The target is dTTP/UTP pyrophosphatase from Bacillota.

Target sequence: MIILASKSPRRRQLLSMMGLDFIVQTADIDETMDKSQTPAHEVAAVSARKAEKIAWEHPDDVIVSADTIVVIDGKILGKPKDEEDAARMLRLLSGRTHTVYTGLTVHADGESKTQVVGTDVTFRELTDAEIAAYIETKEPMDKAGSYGIQGYGSMFVSHLDGDYFCVMGLPVCTLAGMLRSAGVEILGQI

Starting nanobody, numbered sequentially along the chain: QVQLVESGGGVVQPGRSLRLSCAASGSSFELYGMGWYRQAPGKQRELVASINMEDGSTNYADSVKGRFTISRDNSKNTMYLQMNSLKPEDTAVYYCYARYILGYTPELLHLKSYWGQGTQVTVSS

Structure prediction before any mutation:
């Protein structure tokens, strides 16, 4: 059985697009990140903790988990606390390139492997009026870095260097390789 | 090579206590977590309790909460399970389980699990 250890509707959609049958099961974990470590280290650790929590109760199942962060100036941008914080983050990203990291974990046969995929995302210059209008849509309020590439926030992205699905939260090309290595059939291939 | 040495199993009357221990050795890799699973005759193996070796956080099966306590001694890479108020339904082979961090890079985190050989716990009147 494949278990997706994520509540994210986008990750559920993307895993379904791969033609896989799965169930969703998550557990509360401490997602706190250690700022003394690199962002890549920490996103991998959080992804692994999500999978491990489920794996302890389901040691014979294939488990997929992920975690996604937005990084600029070496700092991780989380979800905004309020609309003022969202505006601050959007101004910080405006006219600049930031990196989105997704940690991706596959647990199978008593082994858990985590990989980190990074993608550089460039915003065009944003006006204060645009930022205010975007925040009024509510789209940024539940997203790291205060934007979603799939939706209104797509209109801010002028360049993408990497994997679009990494930015959405599930790098399906990398995941397909990891699942095949774990013996899961993808597009009729092992 | 990783070795898990279990001890403390035995035969006891209902309401008594046992203390299991599991010492992990044979690896320079960091322990991620340890735990106890049990398998009763004719049943599937189930998690009893686990402990994260870095932060000490614990998890318990509902059937043992309040009766069993998992603990660690990081200086000896040893995990303990204090089993109080034992019941006949606690009768099982108890397996030590350890997960190690085998590799860590920005692109890869690799965990691998190892099982002990098991120790019998029998609770009978």
């Amino acid at each position: 059985m494949i278990i997706l250890a994520s509540k994210s509707p986008r990750r559920r959609q993307l895993l379904s697009m791969m033609g896989l049958d799965f169930i969703v099961q998550t557990a509360d974990i401490d997602e706190t990140m250690d700022k003394s470590q690199t962002p890549a280290h920490e996103v991998a650790a959080v992804s692994a903790r999500k999978a491990e929590k489920i794996a302890w109760e389901h040691p014979d199942d294939v488990i997929v988990s992920a975690d996604t962060i937005v990084v600029i100036d070496g700092k991780i941008l989380g979800k905004p606390k309020d609309e003022e914080d969202a505006a601050r983050m959007l101004r910080l990203l405006s006219g600049r390139t930031h990196t989105v990291y997704t940690g991706l974990t596959v647990h199978a046969d008593g082994e858990s492997k985590t990989q980190v995929v990074g993608t550089d995302v460039t915003f065009r210059e944003l006006t204060d009026a645009e930022i205010a209008a975007y925040i009024e849509t509510k789209e940024p309020m539940d997203k790291a870095g205060s934007y979603g590439i799939q939706g209104y926030g797509s209109m801010f992205v002028s360049h993408l260097d990497g994997d679009y699905f990494c930015v959405m939260g599930l790098p399906v090309c990398t995941l397909a390789g990891m699942l095949r290595s774990a013996g899961v059939e993808i597009l009729g291939q092992i | 090579q990783v070795q898990l040495v279990e001890s403390g199993g035995g035969v006891v009357q209902p309401g008594r206590s046992l203390r299991l221990s599991c010492a992990a050795s044979g690896s320079s890799f960091e322990l991620y977590g340890m735990g106890w699973y049990r398998q009763a005759p004719g049943k599937q193996r189930e998690l009893v309790a686990s402990i994260n070796m870095e932060d000490g956080s614990t998890n318990y099966a509902d059937s043992v909460k309040g009766r069993f306590t998992i603990s660690r001694d990081n200086s000896k890479n040893t995990m303990y399970l204090q089993m109080n108020s034992l019941k006949p339904e606690d009768t099982a082979v108890y397996y030590c389980y350890a997960r190690y961090i085998l590799g860590y890079t920005p692109e890869l985190l690799h965990l691998k699990s190892y099982w002990g050989q098991g120790t019998q716990v029998t609770v009978s009147s």

All structures and binding effects described here were computed, and none was measured.

The first step, G33N in the nanobody's CDR1, was predicted to weaken binding. Glycine had only grazed the target's W56, and with asparagine the complex could not be modelled reliably. There may be little room for a side chain here.

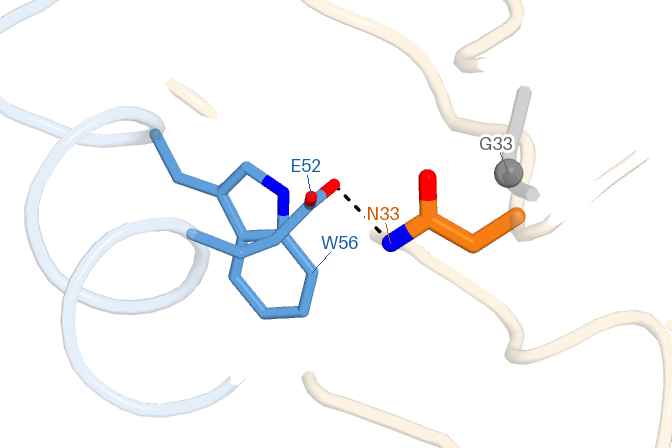
G33N near the target's E52 and W56, with the old side chain in gray, the new one in orange and target residues in blue. Each close-up shows one of several predicted models, with close polar atoms joined by dashes; only those that persist from model to model count as bonds in the text.

S50F in CDR2 came with L108P in CDR3, and the predicted effect was negative. S50 had rested against the target's W56, while L108 brushed its T114 and Q115. No dependable pose emerged. Phenylalanine could have crowded W56, or proline could have distorted CDR3, but the two were not tested apart.

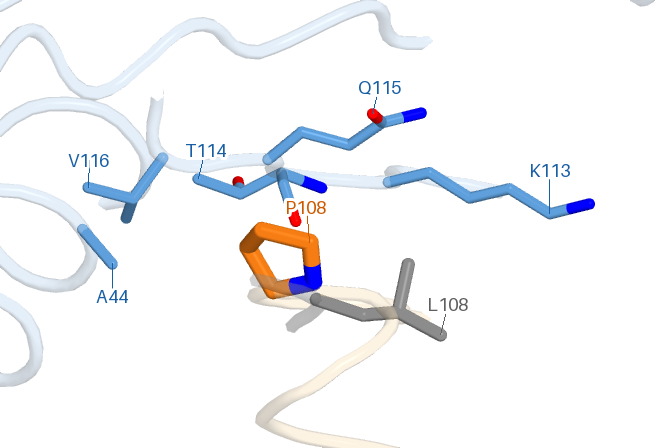
L108P, laid onto the earlier design's pose, near the target's A44 and K113 to V116.

With G35F in CDR1, the nanobody was predicted to bind worse. This glycine also lay at the edge of the target's W56, and the variant's placement was uncertain. The binder's Y37, L47, S50, Y97 and R99 already surrounded W56, so another ring probably did not fit.

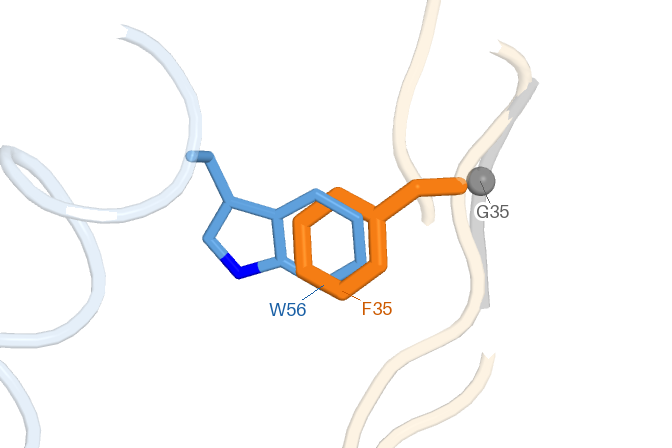
G35F, laid onto the earlier design's pose, beside the target's W56.

Two CDR3 swaps, L108V and S113D, were together predicted to weaken binding. L108 had made little contact, but S113 had hydrogen-bonded to the backbone of the target's G110 through both its main chain and its side chain. Aspartate cannot donate a side-chain hydrogen bond as serine does, which may have mattered, though there was no reliable pose to check.

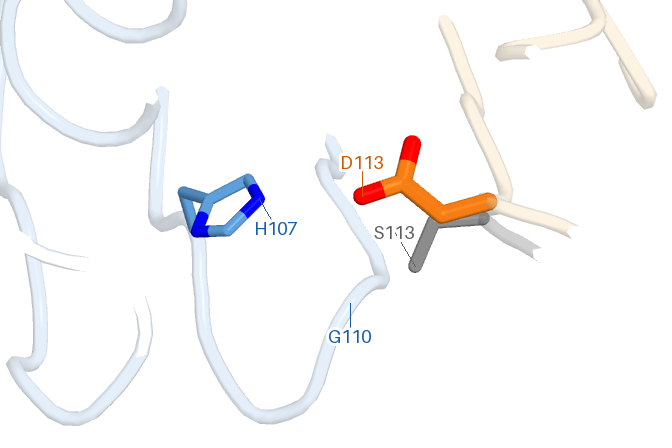
S113D near the target's H107 and G110.

For Y32I in CDR1, the predicted effect was positive, and this variant became the working design. Tyrosine had lain against the target's E52, whereas isoleucine made no lasting contact. The binder's R99 also stopped packing against the target's W56. These contact changes do not explain the gain.

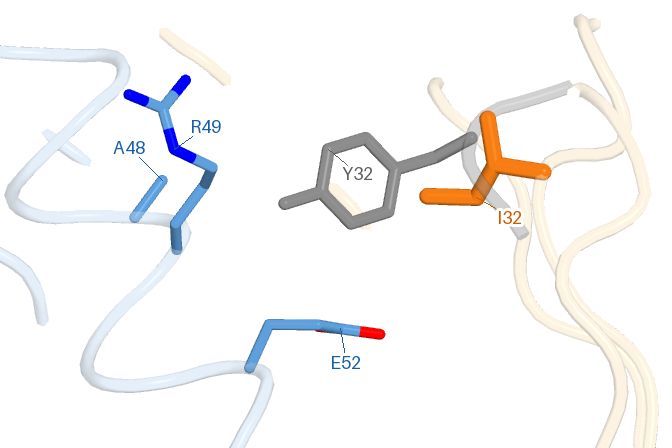
Y32I near the target's A48, R49 and E52.

Next came E107Y and L108T in CDR3, which were predicted to strengthen binding and were both kept. E107 had only skimmed the target's strand from T114 to V116. Tyrosine packed against its A40 and V116 and formed a backbone hydrogen bond with V116, while T108 stayed peripheral. An aromatic ring plausibly suits this nonpolar patch better than a charge does, although the swaps were not separated. The binder's R99 lost a hydrogen bond to the backbone of the target's G110.

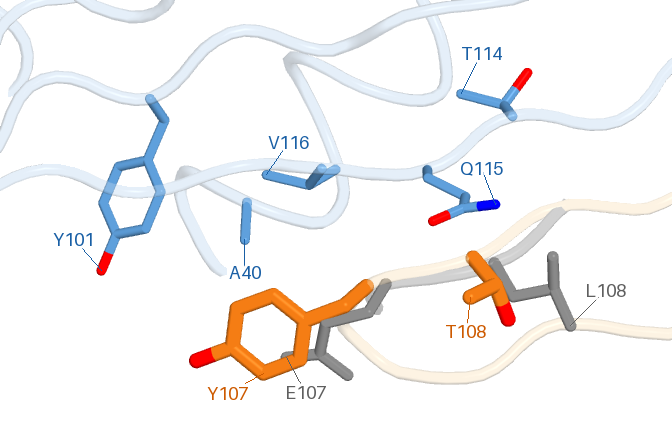
E107Y and L108T near the target's A40, Y101 and T114 to V116.

G33S was predicted to bind worse than the working design. Serine made only glancing contact with the target's E52 and W56. The binder's R99 gained a hydrogen bond to the target's H107, but L111 lost its packing on the target's E52, and S113 lost a hydrogen bond to G110. Together with G33N, this suggests that even a small side chain here disturbs the fit.

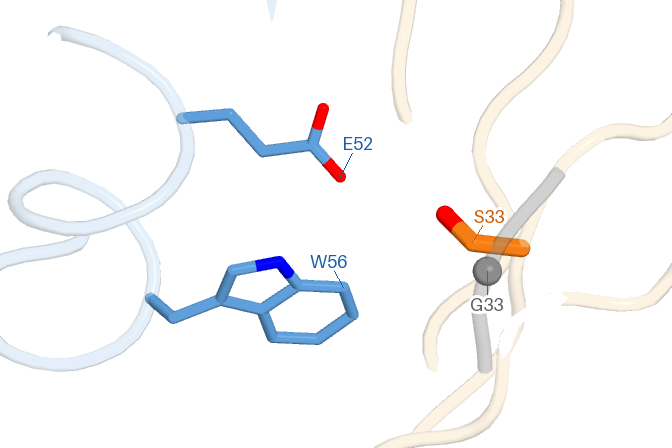
G33S beside the target's E52 and W56.

Combining Y107F, L109A and S113N in CDR3 had a strongly negative predicted effect. The original residues had all made backbone hydrogen bonds, to the target's V116, T114 and G110 respectively, and the variant could not be placed with confidence. Side chains help hold a backbone in position, so these swaps may have loosened the pairing. No single one can be blamed.

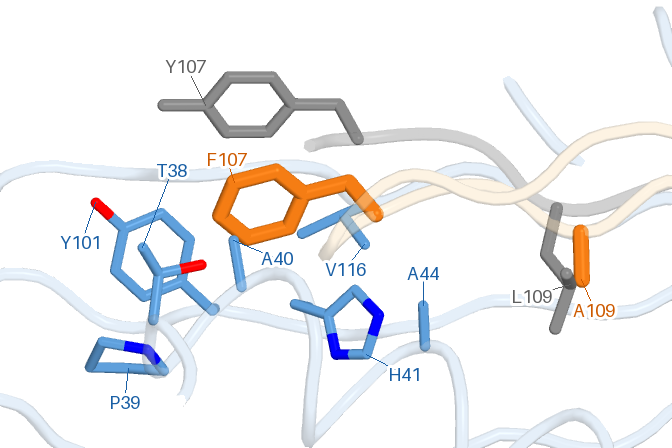
Y107F and L109A, laid onto the earlier design's pose, near the target's T38 to H41, A44, Y101 and V116.

R99V, Y107G and K112P, also in CDR3, were predicted to weaken binding greatly. No trustworthy pose was found, but chemistry offers several possible causes. Valine cannot make R99's salt bridge to the target's E52, and glycine has no ring to cover its A40 and V116. Proline in place of K112, which had leaned on the target's E111, fits poorly in a strand.

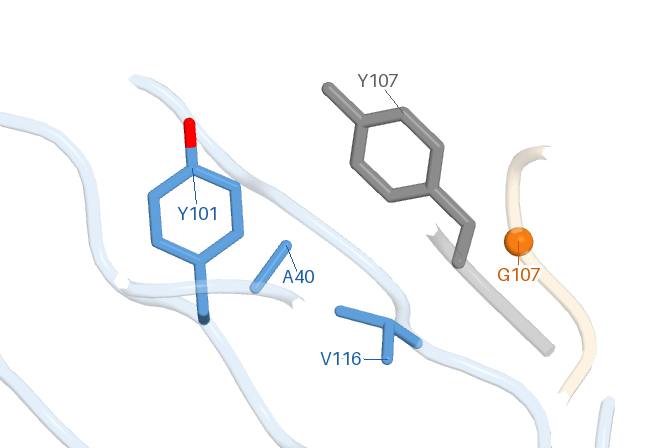
Y107G near the target's A40, Y101 and V116.

With S50N in CDR2 and Y104F and K112R in CDR3, the nanobody was predicted to bind better, and all three swaps entered the working design. N50 packed on the target's W56 as serine had. Y104 no longer had a steady partner by this stage, whereas F104 settled against the target's helix at H41 and A44. R112 formed a salt bridge with the target's E111, which lysine had made at the start but since lost. The binder's L109 also gained packing on the target's A48, while S113 lost a hydrogen bond to G110. Closer nonpolar packing and the restored charge pair may both have helped.

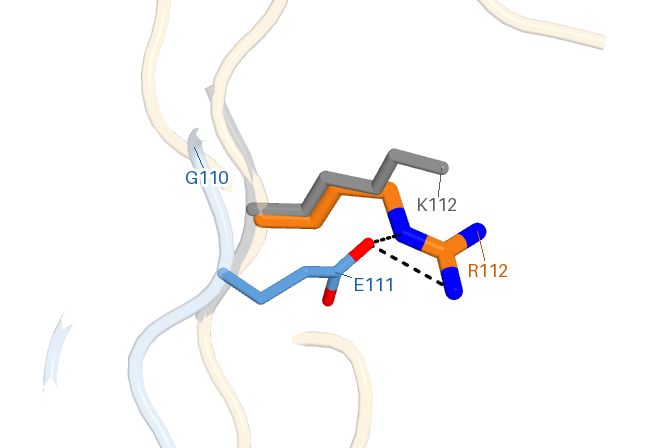
K112R beside the target's G110 and E111.

The CDR3 pair H110Q and S113F was predicted to make binding much worse. The binder's H110 had hydrogen-bonded to the target's E111 and packed on its K113, while S113 sat against the target's G110. The modelled pose was unreliable. Lost histidine contacts or a bulky ring at the target's loop could each be responsible.

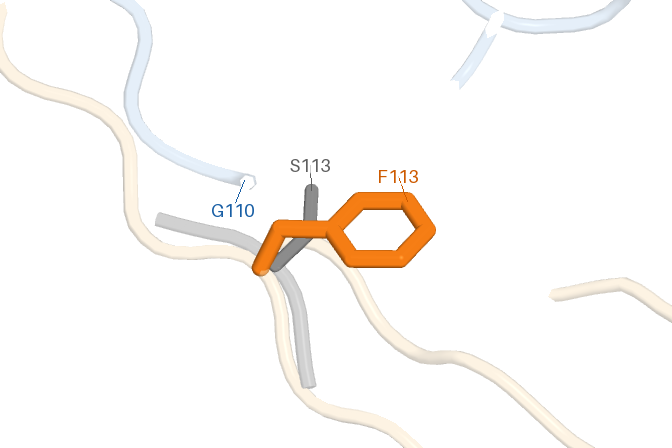
S113F, laid onto the earlier design's pose, beside the target's G110.

For R99M, L109F and L111I, all in CDR3, the predicted effect was strongly negative. R99 had packed on the target's E52, L109 on its A48 and L111 on its S112, and the variant had no well-defined position. Methionine removes a positive charge near E52, and phenylalanine may be too large beside the helix, but neither explanation was isolated.

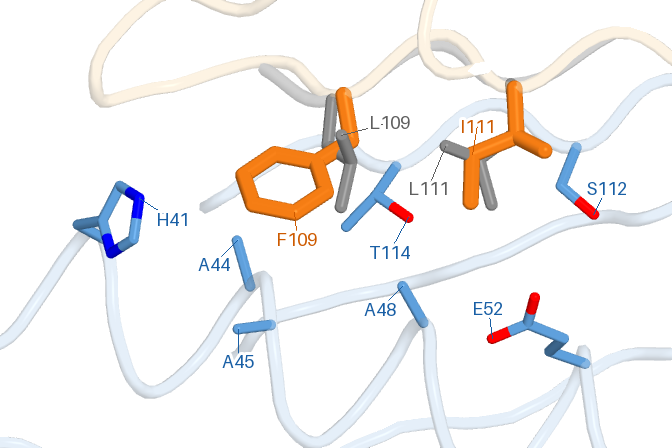
L109F and L111I near the target's H41, A44, A45, A48, E52, S112 and T114.

N50S in CDR2 with P106E in CDR3 left predicted binding about the same, so neither was adopted. Serine touched the target's W56 as asparagine had. P106 had only brushed the target's A40 and H41, whereas glutamate hydrogen-bonded to T38 and made a backbone bond with H41. The new bonds brought no net benefit, perhaps because exposed polar groups are already well satisfied by water.

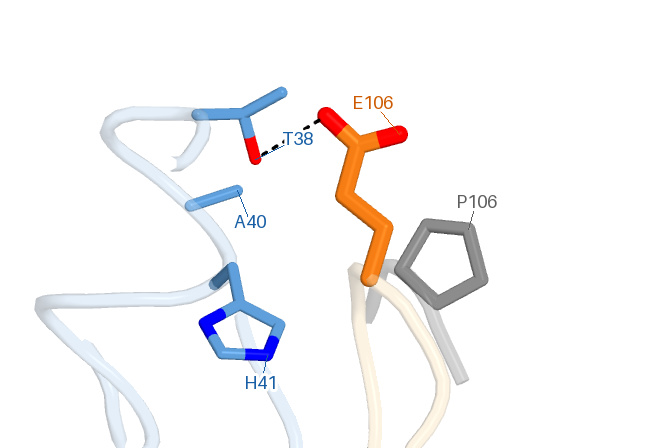
P106E near the target's T38, A40 and H41.

The CDR3 swaps P106H, T108H and S113L were predicted to weaken binding sharply, and no convincing pose emerged. P106 and T108 had been marginal to the interface, while S113 had bonded to the backbone of the target's G110. Each replacement of S113 had fared poorly, hinting that a small residue is needed there, although each came with other swaps.

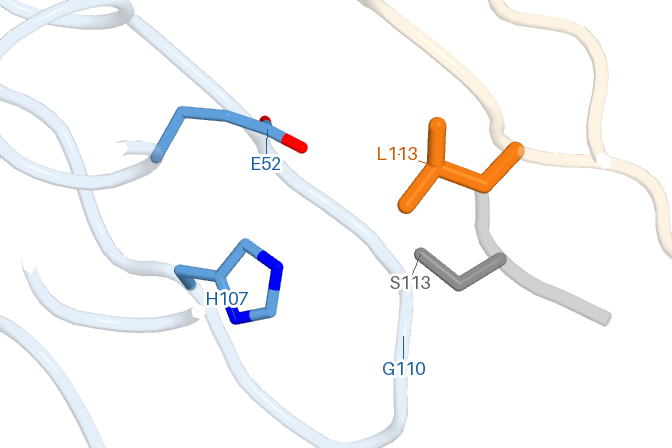
S113L near the target's E52, H107 and G110.

I32Y in CDR1, E54Y in CDR2 and L111I in CDR3 had a positive predicted effect and were carried forward. The restored Y32 packed on the target's E52 again. Y54 lay against its R49, where glutamate had made no stable contact, and aromatic rings often pair well with arginine. I111 kept the backbone bond to the target's S112 but lost leucine's packing there. The binder's N52 and R99 gained hydrogen bonds to the target's W56 and the E52 backbone respectively, while the binder's W115 lost contact with the target's P59. Since Y32I had earlier been favorable and L111I had appeared in an unfavorable set, their effects may depend on the accompanying residues.

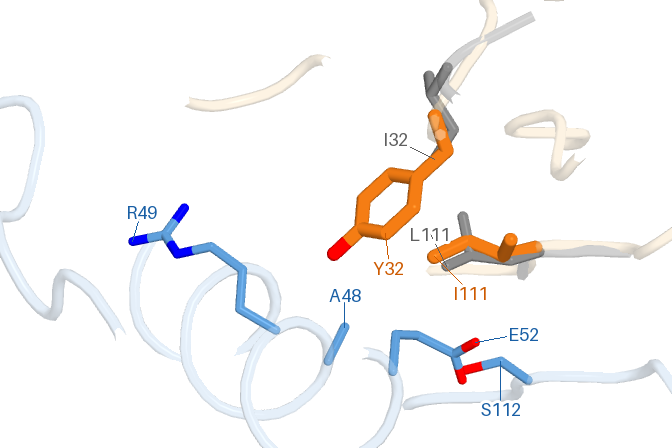
L111I and I32Y near the target's A48, R49, E52 and S112.

This was the best design overall, with a confidently modelled interface and far better predicted binding than the start. It carried S50N, E54Y, Y104F, E107Y, L108T, L111I and K112R.

Final sequence: QVQLVESGGGVVQPGRSLRLSCAASGSSFELYGMGWYRQAPGKQRELVANINMYDGSTNYADSVKGRFTISRDNSKNTMYLQMNSLKPEDTAVYYCYARYILGFTPYTLHIRSYWGQGTQVTVSS

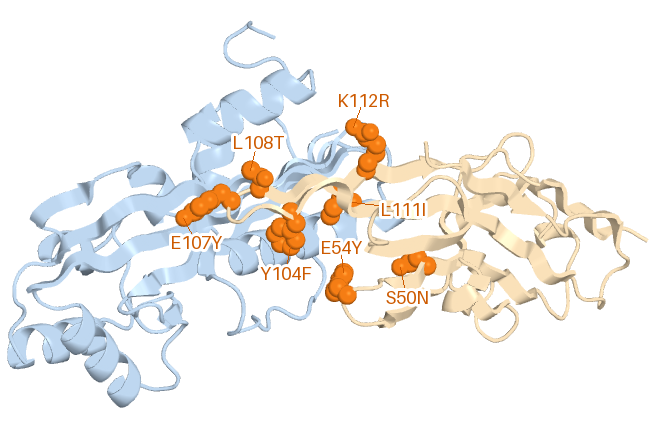
The whole final complex, with the target in pale blue, the binder in pale orange and side chains that differ from the start as orange spheres.

The predictions favor a binder that grips both the target's helical face and its neighboring strand. On the helical face, they favor enclosing W56 with the binder's Y37, L47, Y97 and a modest side chain at 50, while leaving glycines at 33 and 35. The target's E52 is met by the binder's R99, and aromatic rings at binder positions 54 and 104 cover the target's R49 and H41.

Along the strand, the favored CDR3 pairs its backbone at 107, 109, 111 and 113 with the target's V116, T114, S112 and G110. It places tyrosine at 107 over the target's A40 and V116, aliphatic side chains at 109 and 111, histidine at 110 and arginine at 112 toward the target's E111, and serine at 113. The predictions disfavor added bulk near W56 most directly. Proline within the paired stretch, larger residues at 113 and loss of R99 also look unfavorable, though these were only tested alongside other swaps.